# Side-chain substitutions in a minibinder against a NAC domain protein

The target was a NAC domain-containing protein from Saliceae, the tribe of willows and poplars. Its site comprised a short strand near the N-terminus, the adjoining helices and loops, and a largely nonpolar stretch further along the chain.

Target sequence: MASGGQALNVPVLLAGYKFSPDNDDLIVYYLKRKILGQQLPADVITTTDVYASSPDKLPLDDFKGGVPNEWFFFSTRSKDDNIIALDGGYYAIDPEGAGPITWEGKVVGYVKTLNFYQGSSPNGTETEWMVEEFRVNPEFVPINNNDRSTREKIENLVACKISRVQPEPEW

Starting minibinder: VPSEEEEAENREFAREVVKNMAKHLGEELSEEEIERRADEMVEKIRKAKEKVGDPYLEMLRKHFKPEPPQ

Predicted complex (target, then binder):
Amino acid sequence: MASGGQALNVPVLLAGYKFSPDNDDLIVYYLKRKILGQQLPADVITTTDVYASSPDKLPLDDFKGGVPNEWFFFSTRSKDDNIIALDGGYYAIDPEGAGPITWEGKVVGYVKTLNFYQGSSPNGTETEWMVEEFRVNPEFVPINNNDRSTREKIENLVACKISRVQPEPEW
Amino acid sequence: VPSEEEEAENREFAREVVKNMAKHLGEELSEEEIERRADEMVEKIRKAKEKVGDPYLEMLRKHFKPEPPQ
Repeated sequence: MASGGQALNVPVLLAGYKFSPDNDDLIVYYLKRKILGQQLPADVITTTDVYASSPDKLPLDDFKGGVPNEWFFFSTRSKDDNIIALDGGYYAIDPEGAGPITWEGKVVGYVKTLNFYQGSSPNGTETEWMVEEFRVNPEFVPINNNDRSTREKIENLVACKISRVQPEPEW
Repeated sequence: VPSEEEEAENREFAREVVKNMAKHLGEELSEEEIERRADEMVEKIRKAKEKVGDPYLEMLRKHFKPEPPQ
């Protein structure tokens, strides 16, 4: 059971600031620390089962302080399937959106992009929703022998950056 | 135990945040009110630094981006 981690409270930075870490810092300072039960820089990312429902039914309001159309959650995914089928929709991995994440010359983790489609695979209609799923590189996380809980989190605990893709340029 | 330099850094960061929050909310604050709110924030920053570790202010600056004007 992971501890929640505590840091500077969110209300201090809510007005006029938006949570927007780079991918490497998301892994190193949030996901890795979450797995190890260590203190996070800010306690802004809550936990939900991201893949249990379509994005429009997720508790997006539980995440406050992100840039518009961008939400962060911790989640669990125990399988690495290319399709996650739901009632009326599905998430599908985009191989073009996957790759290693480096920090200070080390591979600290990996990203996968999942796009959400309405309908049944493979005939669904692509929506505006996508999820970037971040996992640690197990070699980057120190493991005590016999710590099964940490090993399960390394394999299954993920950070998710949910976004709603905007076609318009921003000024 | 914070050094004099660390206290100055925390206070400058706290002032910056207070001013940005007030601007975002459309509040006009006197210098006295800015300092009062910054004083309250410095202690929160100090406690967070003890728990999170260095470089805490650099992490916050990188992870929290100020909203651009309109």

All structures and effects on binding were computational predictions, and none was measured. Each round modified the reference, the best design up to that point. Residues belong to the binder unless identified as the target's.

## Round 1: H24M/V52A/K62H/F64W

H24M/V52A/K62H/F64W made the binder hold the target far less tightly in the prediction. No reliable bound arrangement emerged. In the reference, Lys62 formed a salt bridge with target Asp25, which a mostly neutral histidine would probably not sustain, but the other substitutions could also have contributed.

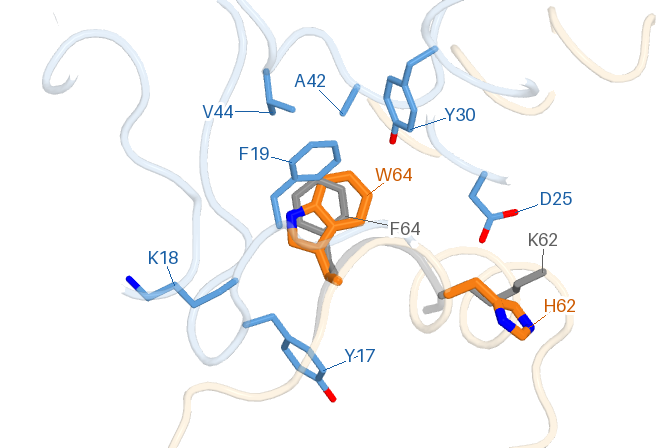
F64W and K62H near target Tyr17, Phe19 and Asp25, with old side chains gray, new ones orange and target residues blue. These views use one predicted model apiece and draw its polar contacts as dashes; only those that persist from model to model count as bonds in the text.

## Round 2: V17M/V52T/F64M/E67M

With V17M/V52T/F64M/E67M, the binder was predicted to rank below the reference. Met64 stayed on the target strand but lost the contacts of Phe64 with target Leu13, Ala42 and Val44. Thr52 also lost hold of target Arg33 and Pro41. A new salt bridge from Asp54 to target Arg33 apparently did not compensate.

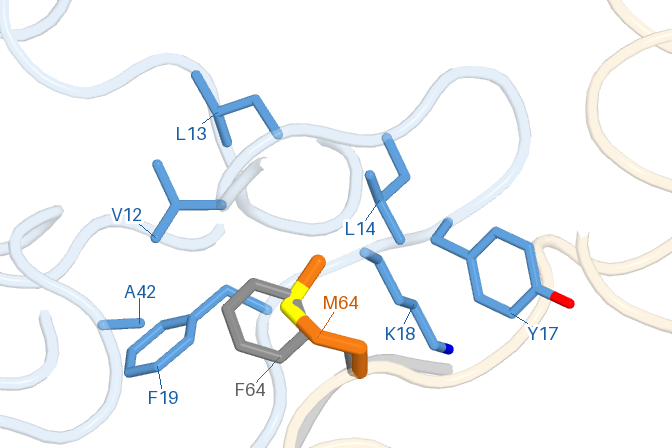
F64M among target Leu13, Tyr17, Phe19 and Ala42.

## Round 3: H24K

H24K, in the first helix, greatly weakened predicted binding. His24 had rested on target Ala15 and Gly16, whereas the variant could not be placed with confidence. A flexible, charged chain may cover this flat loop poorly, particularly with target Lys18 nearby.

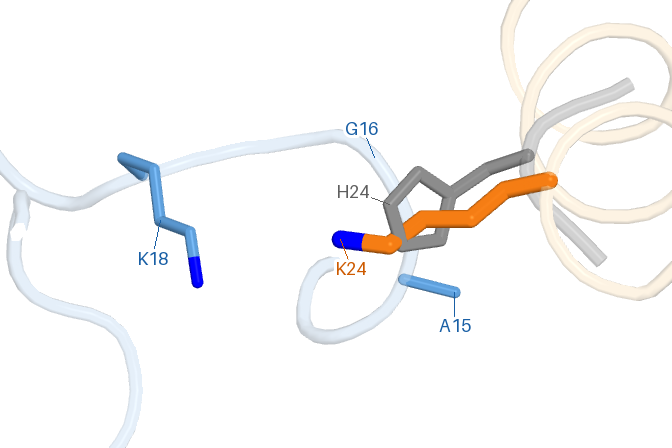
H24K, laid onto the reference pose, beside target Ala15, Gly16 and Lys18.

## Round 4: V17L/N20Y/H24V/E67Q

Predicted binding, given V17L/N20Y/H24V/E67Q, dropped sharply. The model found no convincing complex. All four original residues had touched the target between Leu13 and Lys18, and Asn20 had donated a hydrogen bond to the backbone of target Gly16, so one small patch was disturbed from several sides.

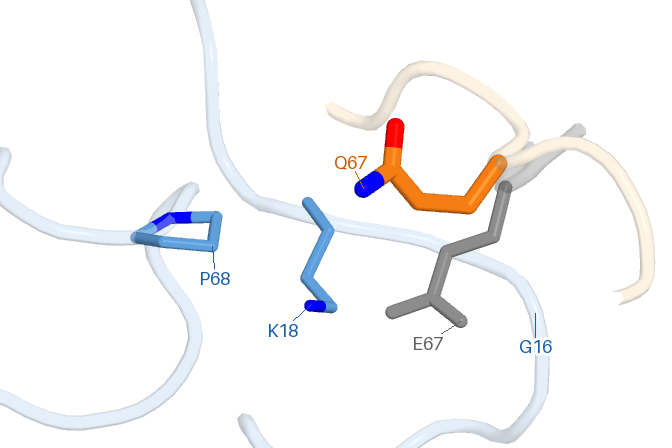
E67Q near target Gly16 and Lys18.

## Round 5: M59E/H63W/K65Y

Under M59E/H63W/K65Y, modelled binding was much worse, and the binder's position became uncertain. His63 had hydrogen-bonded to target Asp25 and Tyr30, an arrangement that the bulkier tryptophan might not reproduce. Glu59 also brought charge to a position that had lain against the rings of target Tyr29 and Pro41.

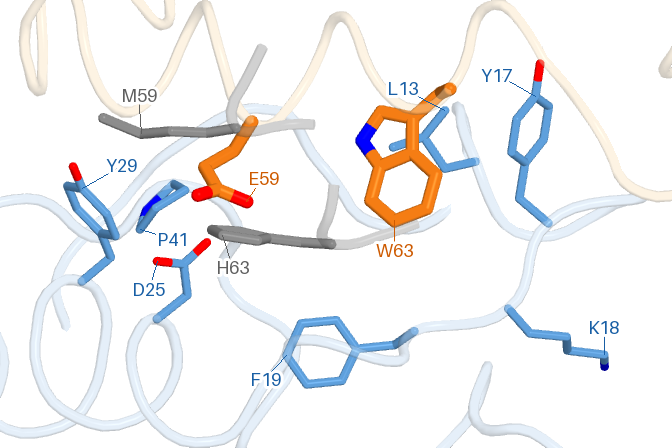
H63W and M59E, laid onto the reference pose, near target Phe19, Asp25, Tyr29 and Pro41.

## Round 6: E16N/N20D/K51E

E16N/N20D/K51E was expected to loosen the binder's grip considerably. No trustworthy complex was obtained. Aspartate cannot ordinarily donate the hydrogen bond that Asn20 gave to the backbone of target Gly16, although the charge reversal at position 51, beside target Gln39, may also have mattered.

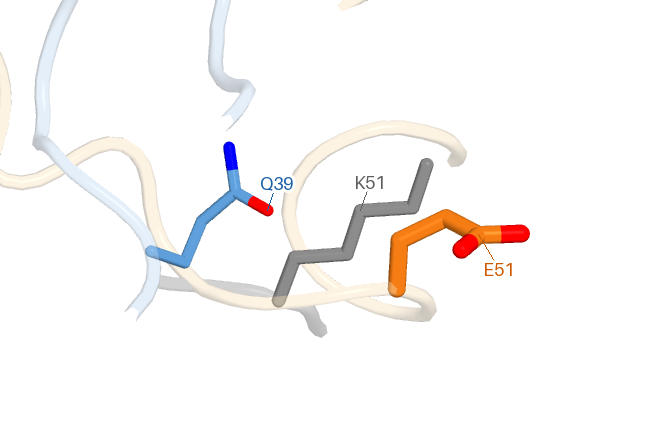
K51E, laid onto the reference pose, beside target Gln39.

## Round 7: K62E

With K62E, the binder likely ranked far below the reference. The model no longer settled on a binding mode. This lone substitution replaced the salt-bridge partner of target Asp25 with a like charge, plausibly turning attraction into repulsion.

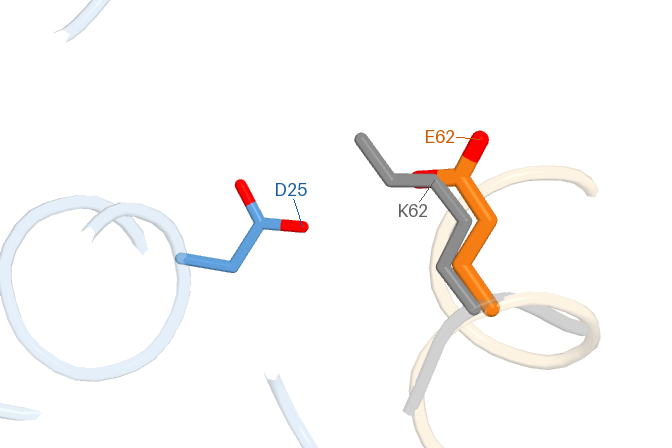
K62E and target Asp25.

## Round 8: N20S/K65H/E67K

N20S/K65H/E67K severely weakened computed binding and left the docking unresolved. Lys65 and Glu67 had paired with target Lys18 and Gly16 through backbone atoms, which these substitutions preserve. Repulsion between Lys67 and target Lys18, or the shorter reach of Ser20, offered likelier explanations.

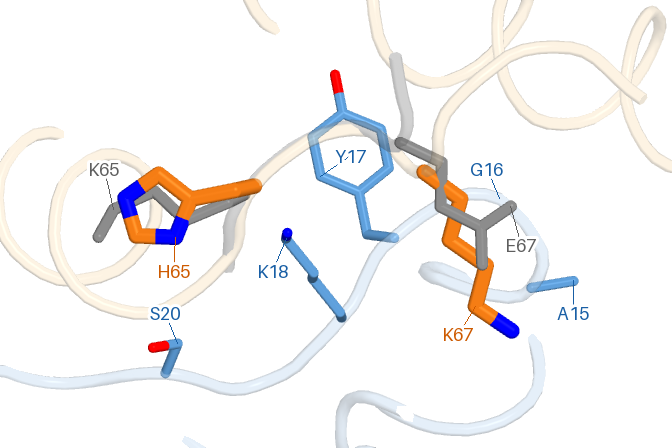
E67K and K65H near target Gly16, Tyr17 and Lys18.

## Round 9: A48G/Y56H/P66N/E67A

Modelled binding fell steeply with A48G/Y56H/P66N/E67A, and no dependable placement was found. Tyr56 had hydrogen-bonded to the backbone of target Leu8 and Pro41, while Pro66 had lain against target Tyr17. Shortening the former and removing the rigid ring of the latter could each have been costly.

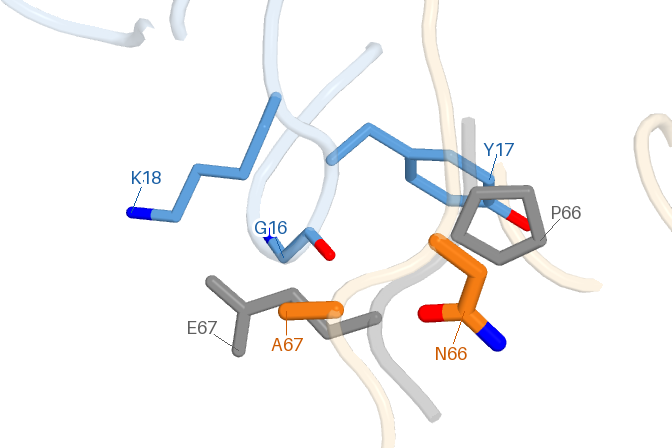
E67A and P66N near target Gly16, Tyr17 and Lys18.

## Round 10: M21Q/L25M/A48S/V52I

Under M21Q/L25M/A48S/V52I, predicted binding was far poorer, with no credible bound structure. Met21 and Leu25 had covered target Ala15, and Val52 had sat against target Gln39 and Pro41. These contacts did not reveal which substitution was responsible.

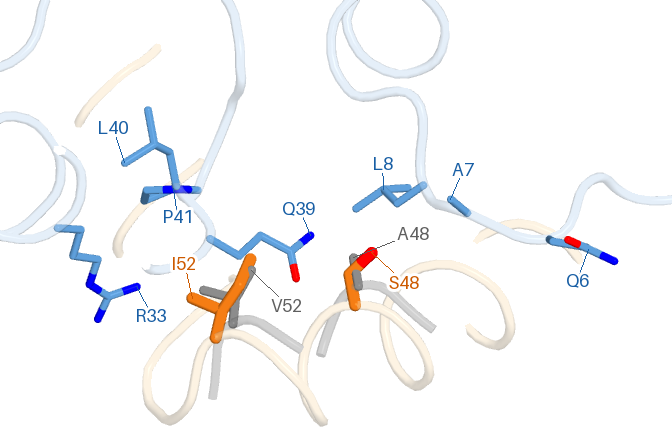
V52I and A48S near target Leu8, Arg33, Gln39 and Pro41.

## Round 11: M59L

M59L made the binder stick more tightly in the model, and this variant became the reference. Leu59 touched target Tyr29 and Pro41 just as methionine had, so new partners did not explain the gain. The branched, less flexible side chain may have fitted those rings better.

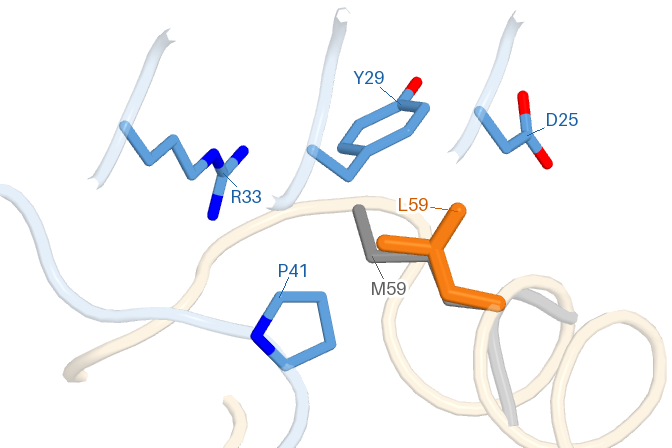
M59L beside target Tyr29 and Pro41.

## Round 12: E16D/K51L/F64N/E67K

With E16D/K51L/F64N/E67K, the binder was expected to rank below the new reference. Phe64 had nestled against target Tyr17, Phe19 and Ala42, but the small, polar Asn64 only grazed the strand. Lys67 kept the backbone hydrogen bond to target Gly16 while forfeiting the salt bridge Glu67 had made with target Lys18.

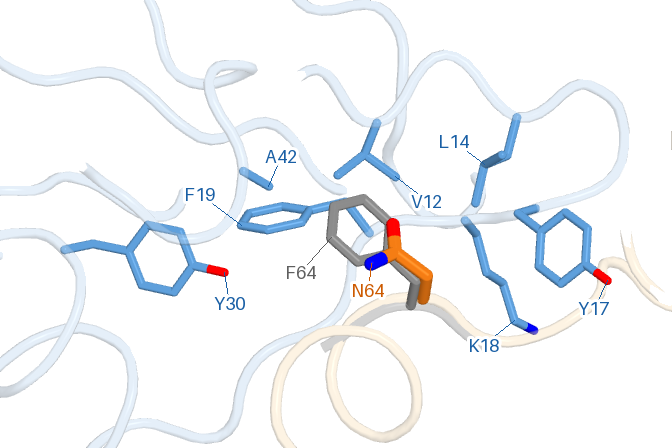
F64N among target Tyr17, Phe19 and Ala42.

## Round 13: N20H/M21Q/M41K/F64W

N20H/M21Q/M41K/F64W strengthened predicted binding, and all four substitutions were carried forward. Trp64 kept the partners of phenylalanine and extended to target Val10, Pro11, Leu14, Lys18 and Val44, suggesting that the larger ring filled this hydrophobic pocket more completely.

Gln21 exchanged simple packing for hydrogen bonds to the backbone of target Leu13 and Ala15. Lys41, at a position previously without steady contact, also bonded to the backbone of target Leu13, and His20 preserved the bond to target Gly16. No single substitution could be credited, and both F64W and M21Q had appeared in unfavorable combinations earlier.

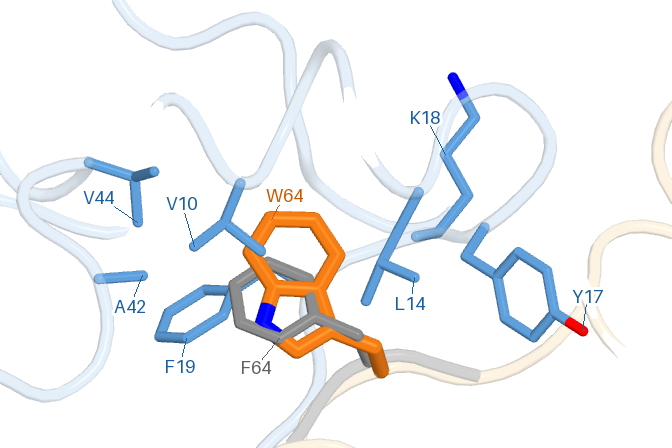
F64W among target Val10, Leu14, Tyr17, Phe19, Ala42 and Val44.

## Round 14: A8R/A48G/P55D

Computed binding rose with A8R/A48G/P55D, which established the next reference. Where Pro55 had simply leaned on target Tyr29, Asp55 formed a hydrogen bond with it. Gly48 largely withdrew from target Leu8, Leu60 gained contact with target Val10 and Leu14, and Arg8 had no steady partner. The gain may have reflected the new bond or a resettling of the interface.

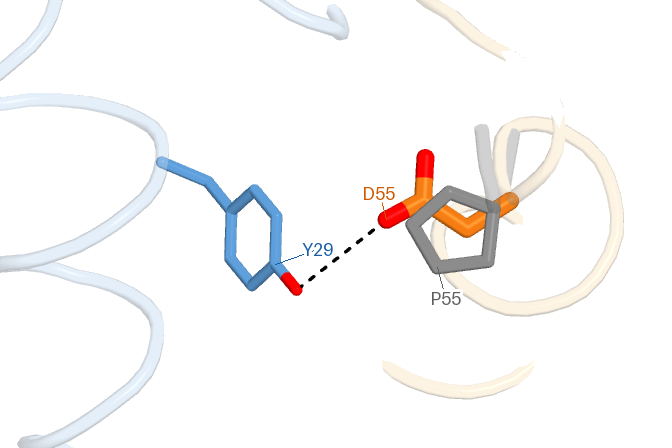
P55D and target Tyr29.

## Round 15: N10E/H24Y/L25F/E67L

Under N10E/H24Y/L25F/E67L, predicted binding was better, and the set was retained. Tyr24 lay against target Gly16, which His24 had by then only brushed, and Phe25 restored contact with target Ala15. Leu67 gave up the salt bridge to target Lys18 but packed along target Gly16, Tyr17 and Lys18, keeping its backbone hydrogen bond. Glu10 made no lasting contact. Broader nonpolar coverage of the loop and strand was a plausible explanation.

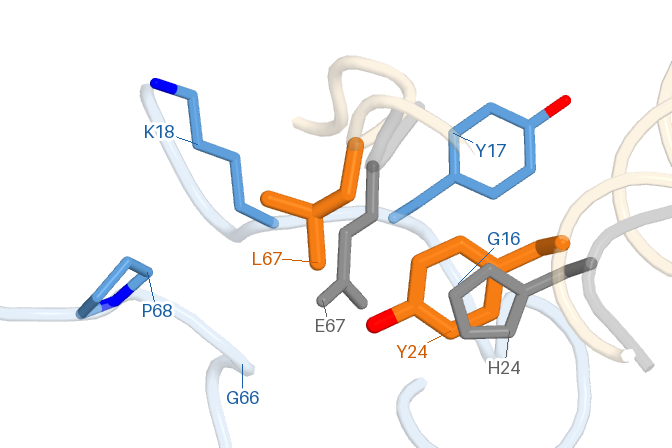
E67L and H24Y near target Gly16, Tyr17 and Lys18.

## Round 16: V17F/K51G/H63V/P66F

V17F/K51G/H63V/P66F left the binder far less tightly attached in the prediction. Val63 kept the backbone pairing with target Ser20 but could not make histidine's hydrogen bonds to target Asp25 and Tyr30. Gly51 lost target Leu8. Although Phe17 and Phe66 gained contacts, His20 and Lys41 lost their bonds to the target backbone, suggesting that added bulk did not replace polar anchoring.

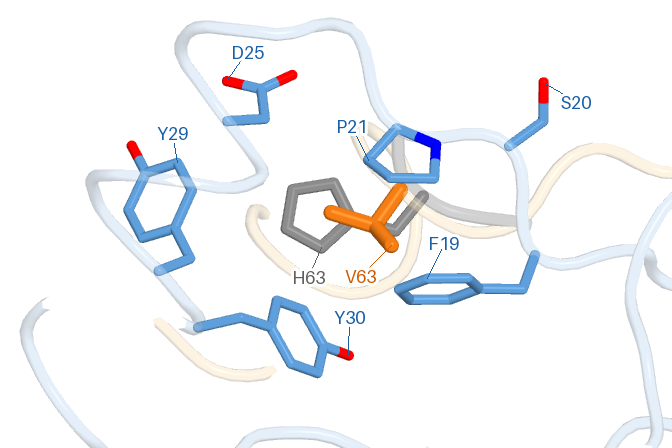
H63V near target Ser20, Asp25, Tyr29 and Tyr30.

## Round 17: H63R/W64Y/K65F/P66I

With H63R/W64Y/K65F/P66I, the binder likely ranked far below the reference. No well-defined complex was predicted. The substitutions replaced the whole segment running along the target strand, including the hydrogen-bonding ring of His63 and the pocket-filling indole of Trp64, so their costs could not be separated.

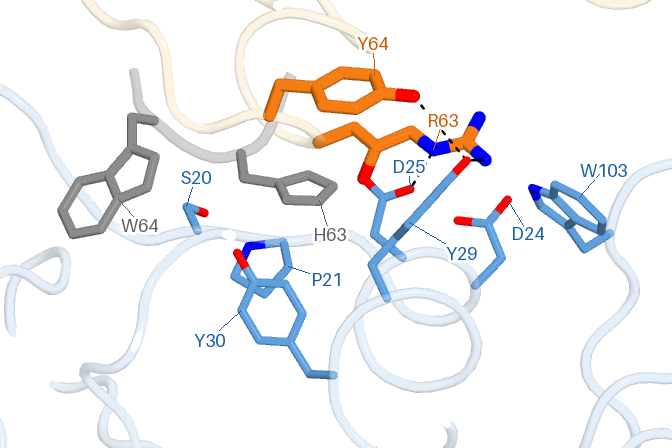
H63R and W64Y near target Ser20, Asp25, Tyr29 and Tyr30.

## Round 18: G48A/L59P/K62R

G48A/L59P/K62R greatly weakened modelled binding. Arg62 retained the salt bridge to target Asp25, and Ala48 regained contact with target Leu8. Pro59, however, lost target Pro41. Because proline lacks a backbone amide hydrogen, it may also have distorted the third helix, although this was not tested alone.

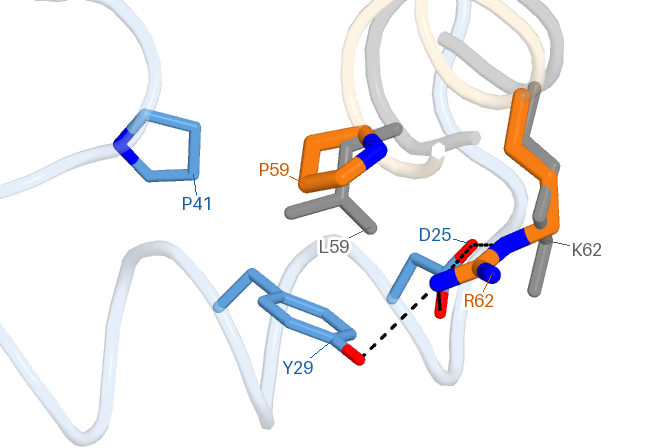
K62R and L59P near target Asp25, Tyr29 and Pro41.

## The final design

The best design was that of round 15, which combined M59L, N20H/M21Q/M41K/F64W, A8R/A48G/P55D and N10E/H24Y/L25F/E67L. It was predicted to bind far better than the starting design, with a confidently modelled interface.

Final sequence: VPSEEEEREEREFAREVVKHQAKYFGEELSEEEIERRADEKVEKIRKGKEKVGDDYLELLRKHWKPLPPQ

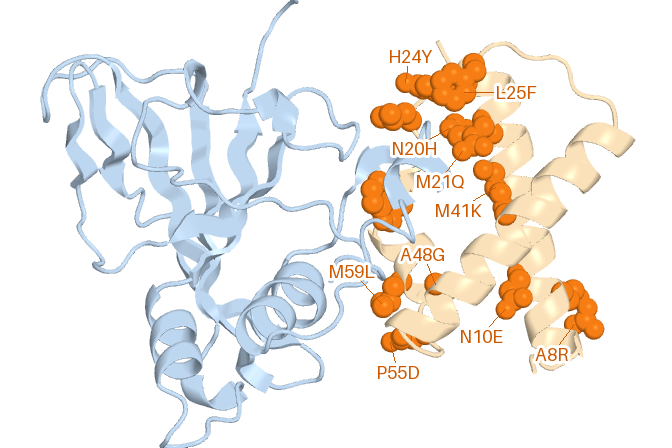
The final complex, with the target pale blue, the binder pale orange and side chains that differ from the start as orange spheres.

## What the target wanted from a binder

The predictions favored a binder whose residues 63 to 67 paired through their backbone with target Ser20, Lys18 and Gly16. Within this segment, they favored a large aromatic residue at 64, with tryptophan occupying the hydrophobic pocket, and histidine at 63 to bond with target Asp25 and Tyr30. Just before it, they favored lysine at 62 opposite target Asp25, and leucine at 59 against target Tyr29 and Pro41.

Around target Leu13 to Gly16, the preferred design placed hydrogen-bond donors at 20, 21 and 41, aromatic rings at 24 and 25, and leucine at 67, although these were selected only in groups.

The clearest features to avoid were a negative charge at 62 and lysine at 24, each strongly disfavored on its own. Smaller side chains at 64, replacement of His63, lysine at 67, and glutamate or proline at 59 appeared only in combinations predicted to bind worse.